The RNA 2',3'-cyclic phosphodiesterase from Verrucomicrobiales bacterium presents a site of mixed chemistry. Aromatic and aliphatic side chains lie among arginines and other polar groups, so a binder has to cover nonpolar surface without stranding charges or hydrogen-bonding partners.

Target sequence: MSGERIRCFVALDLPGAFRDEATRVQAALRERDLFHGRYTARTNIHLTLKFLGELTPGQVKQAAVVLRGIRFPVCEVRLGGAGMFAPRIIWLKLVGADFFQARVDSELAAWFEPEARFMGHLTIARIKSARDPVALASAVEGLEIAPLTGPANSCSLFRSVLNPEGPRYELLERFEFCHD

Starting 66-residue minibinder: MTEEEVKEMKEEAKAIRKELYEALGGKIDNLFPPPPPDEIEDEDEDVKLLLQYLKAMLKKLKEEQQ

The predicted pose of the binder on its target:
């Protein structure tokens, strides 16, 4: 029991339309047939605010206590263009989460190093191989993404569980933002 | 891959990235921002793919300079 490690991260909860648009973009990429790899399942599309790593159950409880104490106003986020963390990751940019991320870093600083270079993004695919990497990068840069905006009302603490078909995320706790 | 092969690939990637940075100014950082920790699954395989991308980019840059 007490030796168990739980892979955890904190994510910003997204307006539903953002996942729908990400799925549309994935379909457009799939039609281009420019790489072999794995597309992120719709339910797994998320914005990571902070990766916590492998935690004991006691550390998970402590993180949840800290996160419960954070009072954040609801804020607006915006879906931006596509890009890559070459060579492996295709993402959609998400703008508006920086202030939330900085606050989460600050509140967890006693236990976790701050994120070195936070850039809000939604991972939509992972590349295993590509015959023409330059053509792939050009196609990603040319993707048309609906400029959606919407409220971020909460963040969530997730457990990541490895599966043969990719990771499964289990919600541990959700933390509602303040509407005032 | 052996530890030495990975090290050699990392050094080659570093050299090419520096050359691209000098030719493109800061633009290379927009194309190859470092991945956050939760996106890293296999660093050795990631460095191999990165080197392929950097070589392709450098080749294209040199062709455009003709």
């Amino acid at each position: 029991m007490s030796g168990e490690r739980i892979r955890c991260f904190v994510a910003l909860d997204l307006p539903g339309a953002f996942r729908d648009e990400a799925t549309r973009v994935q379909a457009a990429l799939r039609e281009r047939d420019l790489f072999h790899g794995r597309y992120t399942a719709r339910t797994n599309i998320h914005l990571t605010l902070k990766f916590l790593g492998e935690l004991t159950p006691g550390q998970v409880k402590q993180a949840a206590v800290v996160l419960r104490g954070i009072r954040f106003p609801v804020c607006e986020v915006r879906l931006g263009g596509a890009g890559m963390f070459a060579p492996r990751i295709i993402w959609l940019k998400l703008v508006g989460a920086d202030f939330f991320q900085a606050r989460v870093d600050s509140e967890l600083a006693a236990w976790f190093e701050p994120e070195a270079r936070f850039m809000g993004h939604l991972t939509i695919a992972r590349i295993k191989s590509a015959r023409d990497p330059v053509a792939l990068a050009s196609a990603v840069e040319g993707l048309e993404i609906a400029p959606l905006t919407g409220p971020a009302n909460s963040c969530s603490l997730f457990r990541s569980v490895l599966n043969p078909e990719g990771p499964r995320y289990e919600l541990l706790e959700r933390f509602e933002f303040c509407h005032d | 891959m052996t530890e030495e092969e990975v090290k050699e690939m990392k050094e080659e990637a570093k050299a090419i990235r520096k050359e691209l940075y000098e030719a493109l100014g800061g633009k290379i950082d927009n194309l190859f921002p470092p991945p956050p920790p939760d996106e890293i699954e296999d660093e050795d395989e990631d460095v191999k793919l990165l080197l392929q991308y950097l070589k392709a980019m450098l080749k294209k840059l040199k062709e455009e300079q003709q």

All structures and binding effects here are computed, not measured. Each mutant is made from, and compared with, the best design so far, called the reference. Edits always refer to the binder.

## Mutant 1: P33A

P33A is predicted to be neutral. Alanine rests against target Phe85 as the loop proline does, and binder Leu31 gains a backbone hydrogen bond with target Ala86, to no net benefit. The starting design remains the reference.

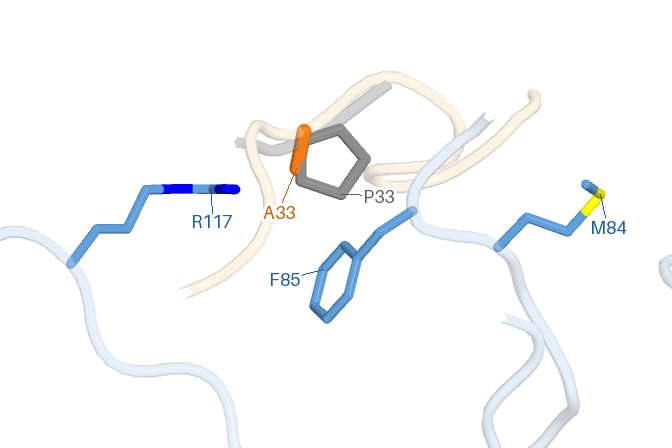
P33A near target Met84, Phe85 and Arg117, with the old side chain gray, the new one orange and target residues blue. Here and below, any dashes link polar atoms that lie close in one sampled model; the text goes by what most predictions agree on, which may be fewer bonds.

## Mutant 2: D38L

With D38L, predicted binding is unchanged. Binder Asp38, in the loop, hydrogen-bonds to target Thr48 and lies against Phe51, whereas leucine only grazes them and Glu115. The aspartate's hydrogen bond appears dispensable, but the edit is not kept.

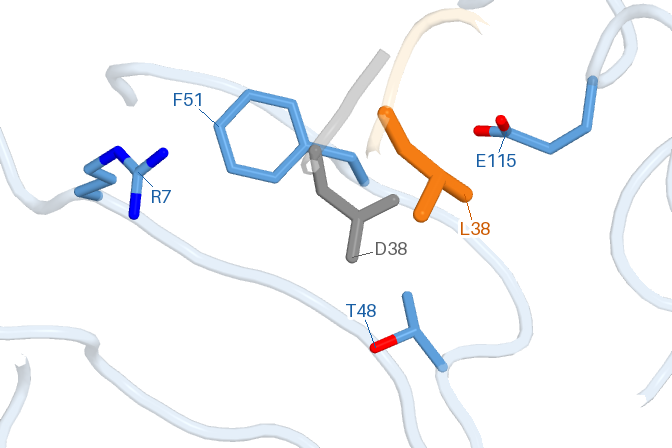
D38L beside target Thr48, Phe51 and Glu115.

## Mutant 3: D38S, L50H, A56I

D38S, L50H and A56I together score level with the reference. They shorten Asp38, put a polar ring where Leu50 meets target Pro87, and enlarge Ala56 near target Val134. The mutant cannot be placed reliably, so its contacts offer no explanation, and it is set aside.

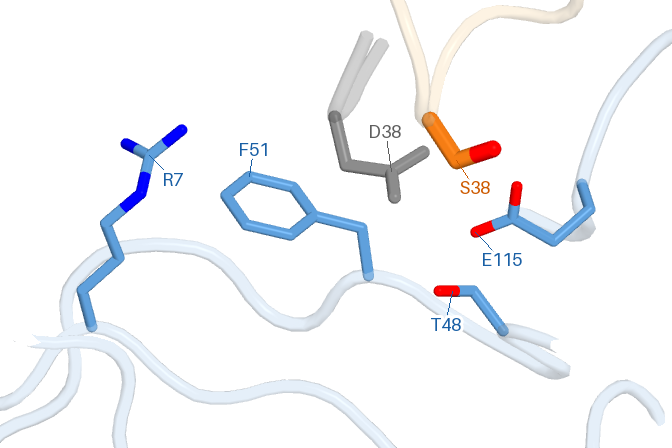
D38S with target Thr48, Phe51 and Glu115.

## Mutant 4: E39P, E41D, L49I

Combining E39P, E41D and L49I brings a predicted loss. In the reference, binder Glu39 hydrogen-bonds to target His121 and Thr123 and pairs with Arg126. Binder Glu41 forms salt bridges with target Arg38 and Arg126, while binder Leu49 covers target Pro87. Removing Glu39's carboxylate is a plausible cause, but the new pose is uncertain and no edit is isolated.

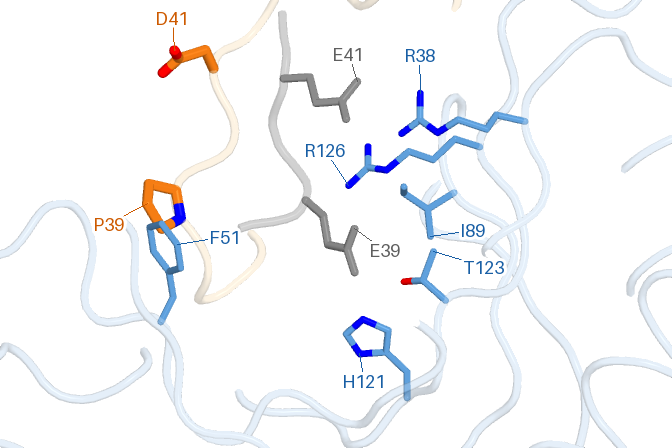
E39P and E41D, laid onto the earlier design's pose, near target Arg38, His121, Thr123 and Arg126.

## Mutant 5: P33S, P35N, E41F

P33S, P35N and E41F jointly reduce predicted binding. Two prolines on target Phe85 become polar, more flexible residues, and position 41 loses its charge. Either kind of change could be costly, though no dependable pose is available to distinguish them.

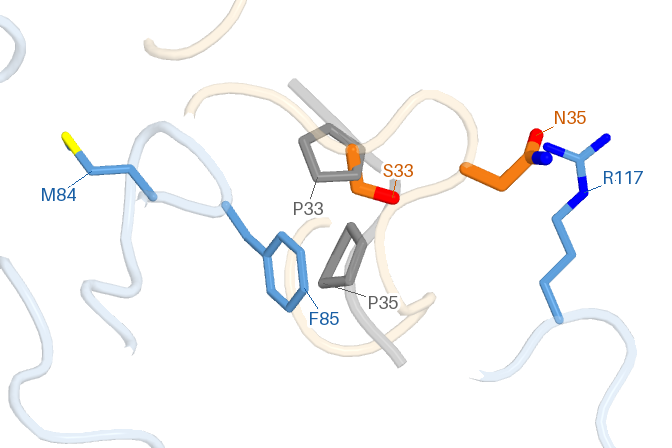
P33S and P35N around target Met84, Phe85 and Arg117.

## Mutant 6: P36V, E41S, L49F

The set P36V, E41S and L49F is predicted to be deleterious. It replaces another proline on target Phe85, removes the acid at 41 and adds bulk by target Pro87. The placement is again uncertain, and the responsible edit is unknown.

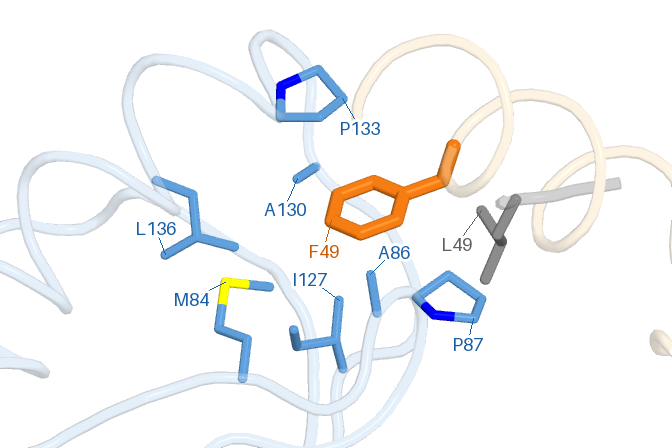
L49F near target Pro87, Ile127 and Ala130.

## Mutant 7: P33N

P33N leaves predicted binding where it was. Asparagine keeps the contact with target Phe85, as alanine does, suggesting that this contact does not need a proline ring. The reference stays the same.

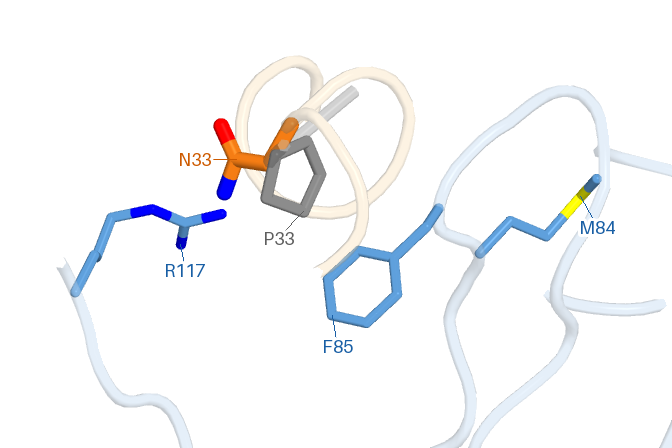
P33N beside target Met84, Phe85 and Arg117.

## Mutant 8: D38Q, E41I, E45L

D38Q, E41I and E45L are predicted to be neutral as a group and are not kept. Three acids disappear, including Glu45, which only brushes target Arg88. There is no reliable pose, but the result suggests that losing Glu41's salt bridges need not be costly, although all three losing mutants so far alter that residue.

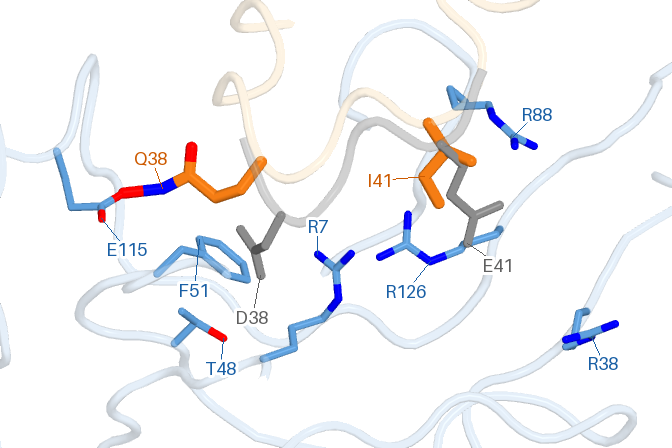
D38Q and E41I among target Arg38, Thr48, Phe51 and Arg126.

## Mutant 9: P34L, Y53F, M57H

P34L, Y53F and M57H deliver a predicted gain. Leu34 retains the proline's contact with target Arg117, and binder Pro35 adds a backbone hydrogen bond to that arginine. On the binder's third helix, Phe53 keeps the tyrosine's contacts with target Met84, Pro87 and Pro133 and adds Ala130. His57 settles against target Val134, which methionine hardly reaches.

Fuller coverage of this nonpolar patch may explain the gain, but credit cannot be divided. All three edits enter the reference.

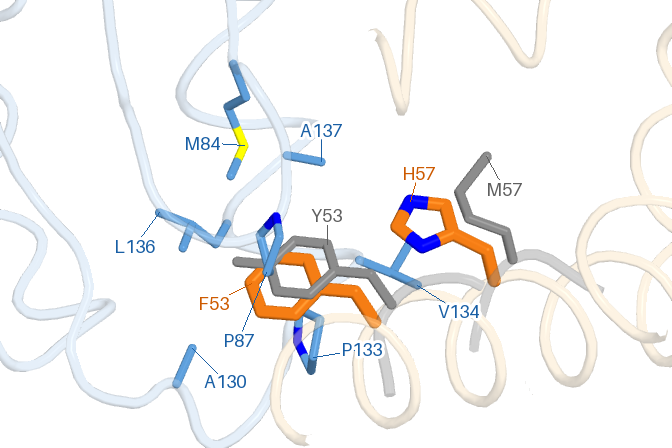
Y53F and M57H against target Met84, Pro87, Ala130, Pro133 and Val134.

## Mutant 10: P33A

On this background, P33A improves predicted binding. Alanine still touches target Phe85, and binder Leu31 gains packing and a backbone hydrogen bond with target Ala86. The Pro35 bond to target Arg117 and the Glu39 salt bridge to target Arg126 drop out.

Leu31 gains the same hydrogen bond in mutant 1 without benefit, so the contacts do not fully explain the difference. The edit's value seems to depend on context, perhaps on neighboring Leu34. It is carried forward.

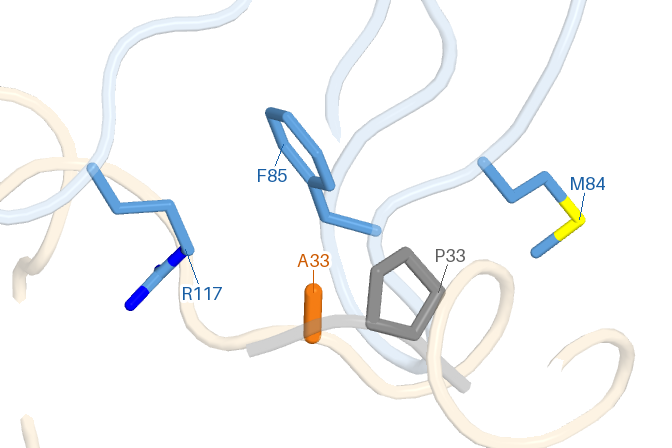
P33A near target Met84, Phe85 and Arg117.

## Mutant 11: D38Y

D38Y produces a large predicted gain. In the reference, Asp38 touches target Phe51 and makes a backbone hydrogen bond to target Arg7. Tyrosine instead packs against target Thr48, Phe51 and Glu115. Its broad ring and polar tip probably suit this mixed surface, which leucine scarcely reaches.

Farther off, binder Asn30 gains a backbone hydrogen bond with target Met84 and contact with Trp91, while binder Glu41 loses its salt bridge to target Arg38. This mutant becomes the reference.

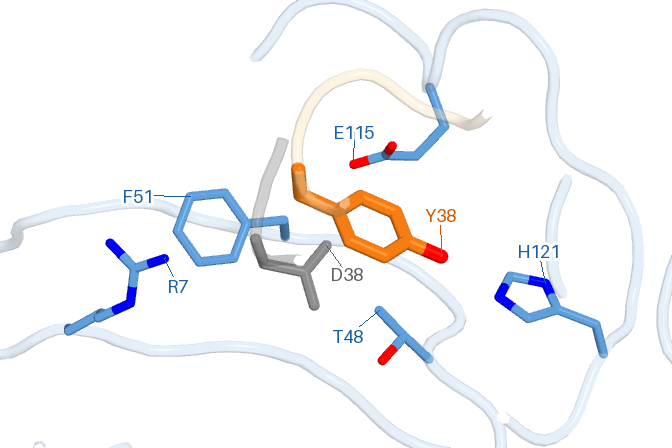
D38Y with target Thr48, Phe51 and Glu115.

## Mutant 12: E39P

E39P alone causes a large predicted loss. In the current reference, Glu39 hydrogen-bonds to target His121 and Thr123 and again pairs with Arg126. Proline can reproduce none of this and holds no stable contact. Binder Tyr38 also loses target Thr48 and Glu115, so the glutamate probably both anchors the loop and positions its neighbor. Proline's backbone restriction may add to the cost, and Glu39 stays.

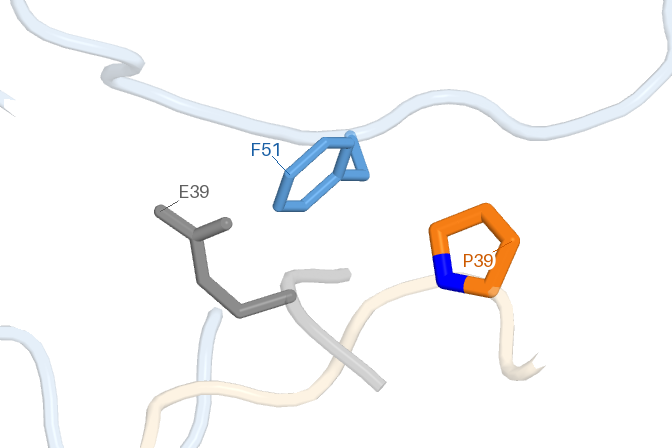
E39P near target Phe51, with the old binder laid onto the new pose.

## Mutant 13: Q52I

Predicted binding is unaffected by Q52I. Gln52, on the third helix, hydrogen-bonds to the backbone of target Ala130 and leans on Pro133, whereas isoleucine keeps only a faint contact with Pro133. The hydrogen bond seems to contribute little, and the reference is unchanged.

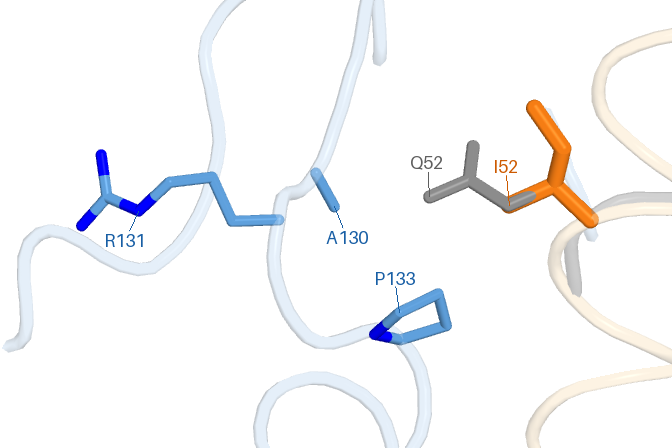
Q52I beside target Ala130, Arg131 and Pro133.

## Mutant 14: Y38S

Y38S scores below the reference. Serine still touches target Phe51 but gives up Thr48 and Glu115, and binder Asn30 loses its hold on target Met84 and Trp91. New contacts elsewhere do not compensate. A hydroxyl without the ring's reach and surface appears insufficient, so Tyr38 stays.

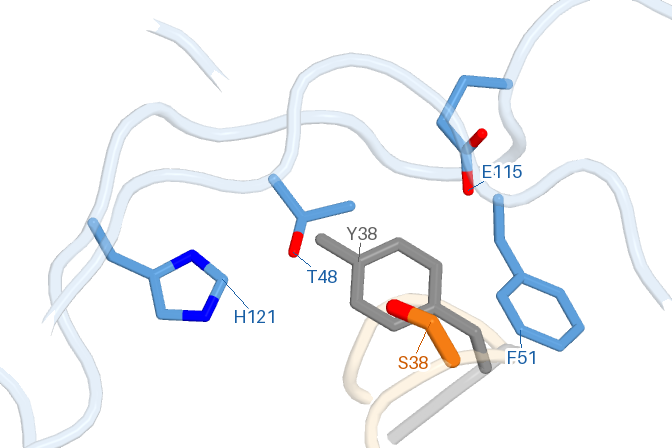
Y38S with target Thr48, Phe51 and Glu115.

## Mutant 15: F32W

F32W is predicted to be deleterious and is not kept. At this position in the binder's second helix, both rings rest on target Ala86, so the contacts do not explain the loss. The larger indole may simply fit less well while finding no new partner.

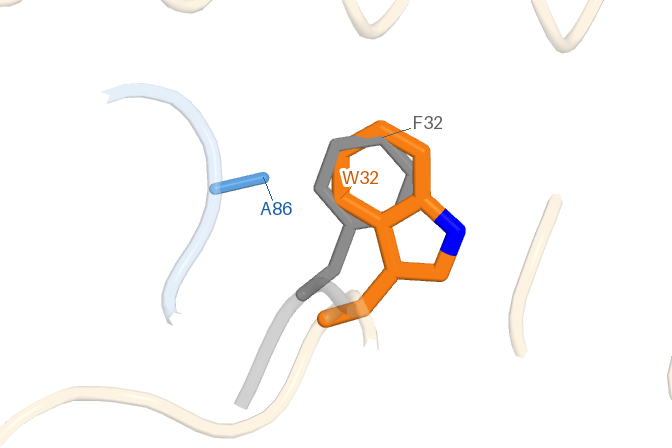
F32W against target Ala86.

## The resulting design

The best design overall is mutant 11, carrying P33A, P34L, D38Y, Y53F and M57H. Its predicted binding is greatly improved over the start, and its interface is modelled with confidence.

Final sequence: MTEEEVKEMKEEAKAIRKELYEALGGKIDNLFALPPPYEIEDEDEDVKLLLQFLKAHLKKLKEEQQ

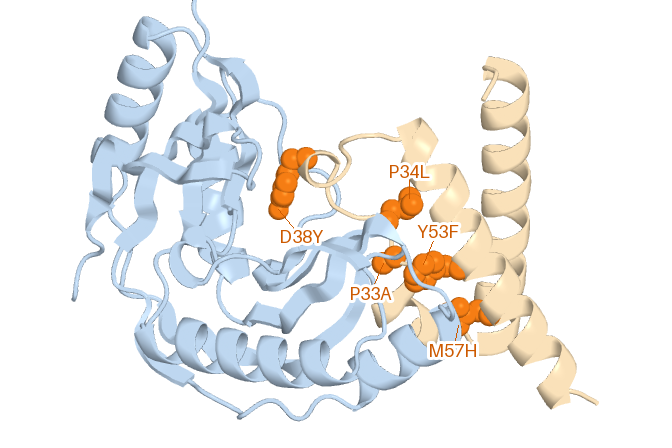
The final complex, with the target pale blue, the binder pale orange and side chains that differ from the start as orange spheres.

## What the target wants

The predictions most clearly favor two adjacent binder loop residues: tyrosine at 38, spanning target Thr48, Phe51 and Glu115, and glutamate at 39, engaging target His121, Thr123 and Arg126. They also favor alanine at 33 once Leu34, Phe53 and His57 are present. Those three, supported only as a set, cover target Arg117 and the nonpolar patch around Pro87, Pro133 and Val134.

The modelled interface also uses backbone hydrogen bonds from binder Asn30 and Leu31, binder Pro35 and Pro36 on target Phe85, binder Leu49 and Leu50 on target Pro87, and a salt bridge from binder Asp46 to target Arg88. Their individual worth is untested, while binder positions 41 and 52 appear more forgiving.

The predictions argue against proline at 39, serine in place of Tyr38 and tryptophan at 32. Replacing Pro35, Pro36 or Leu49 calls for caution, although those edits appear only within combinations predicted to reduce binding.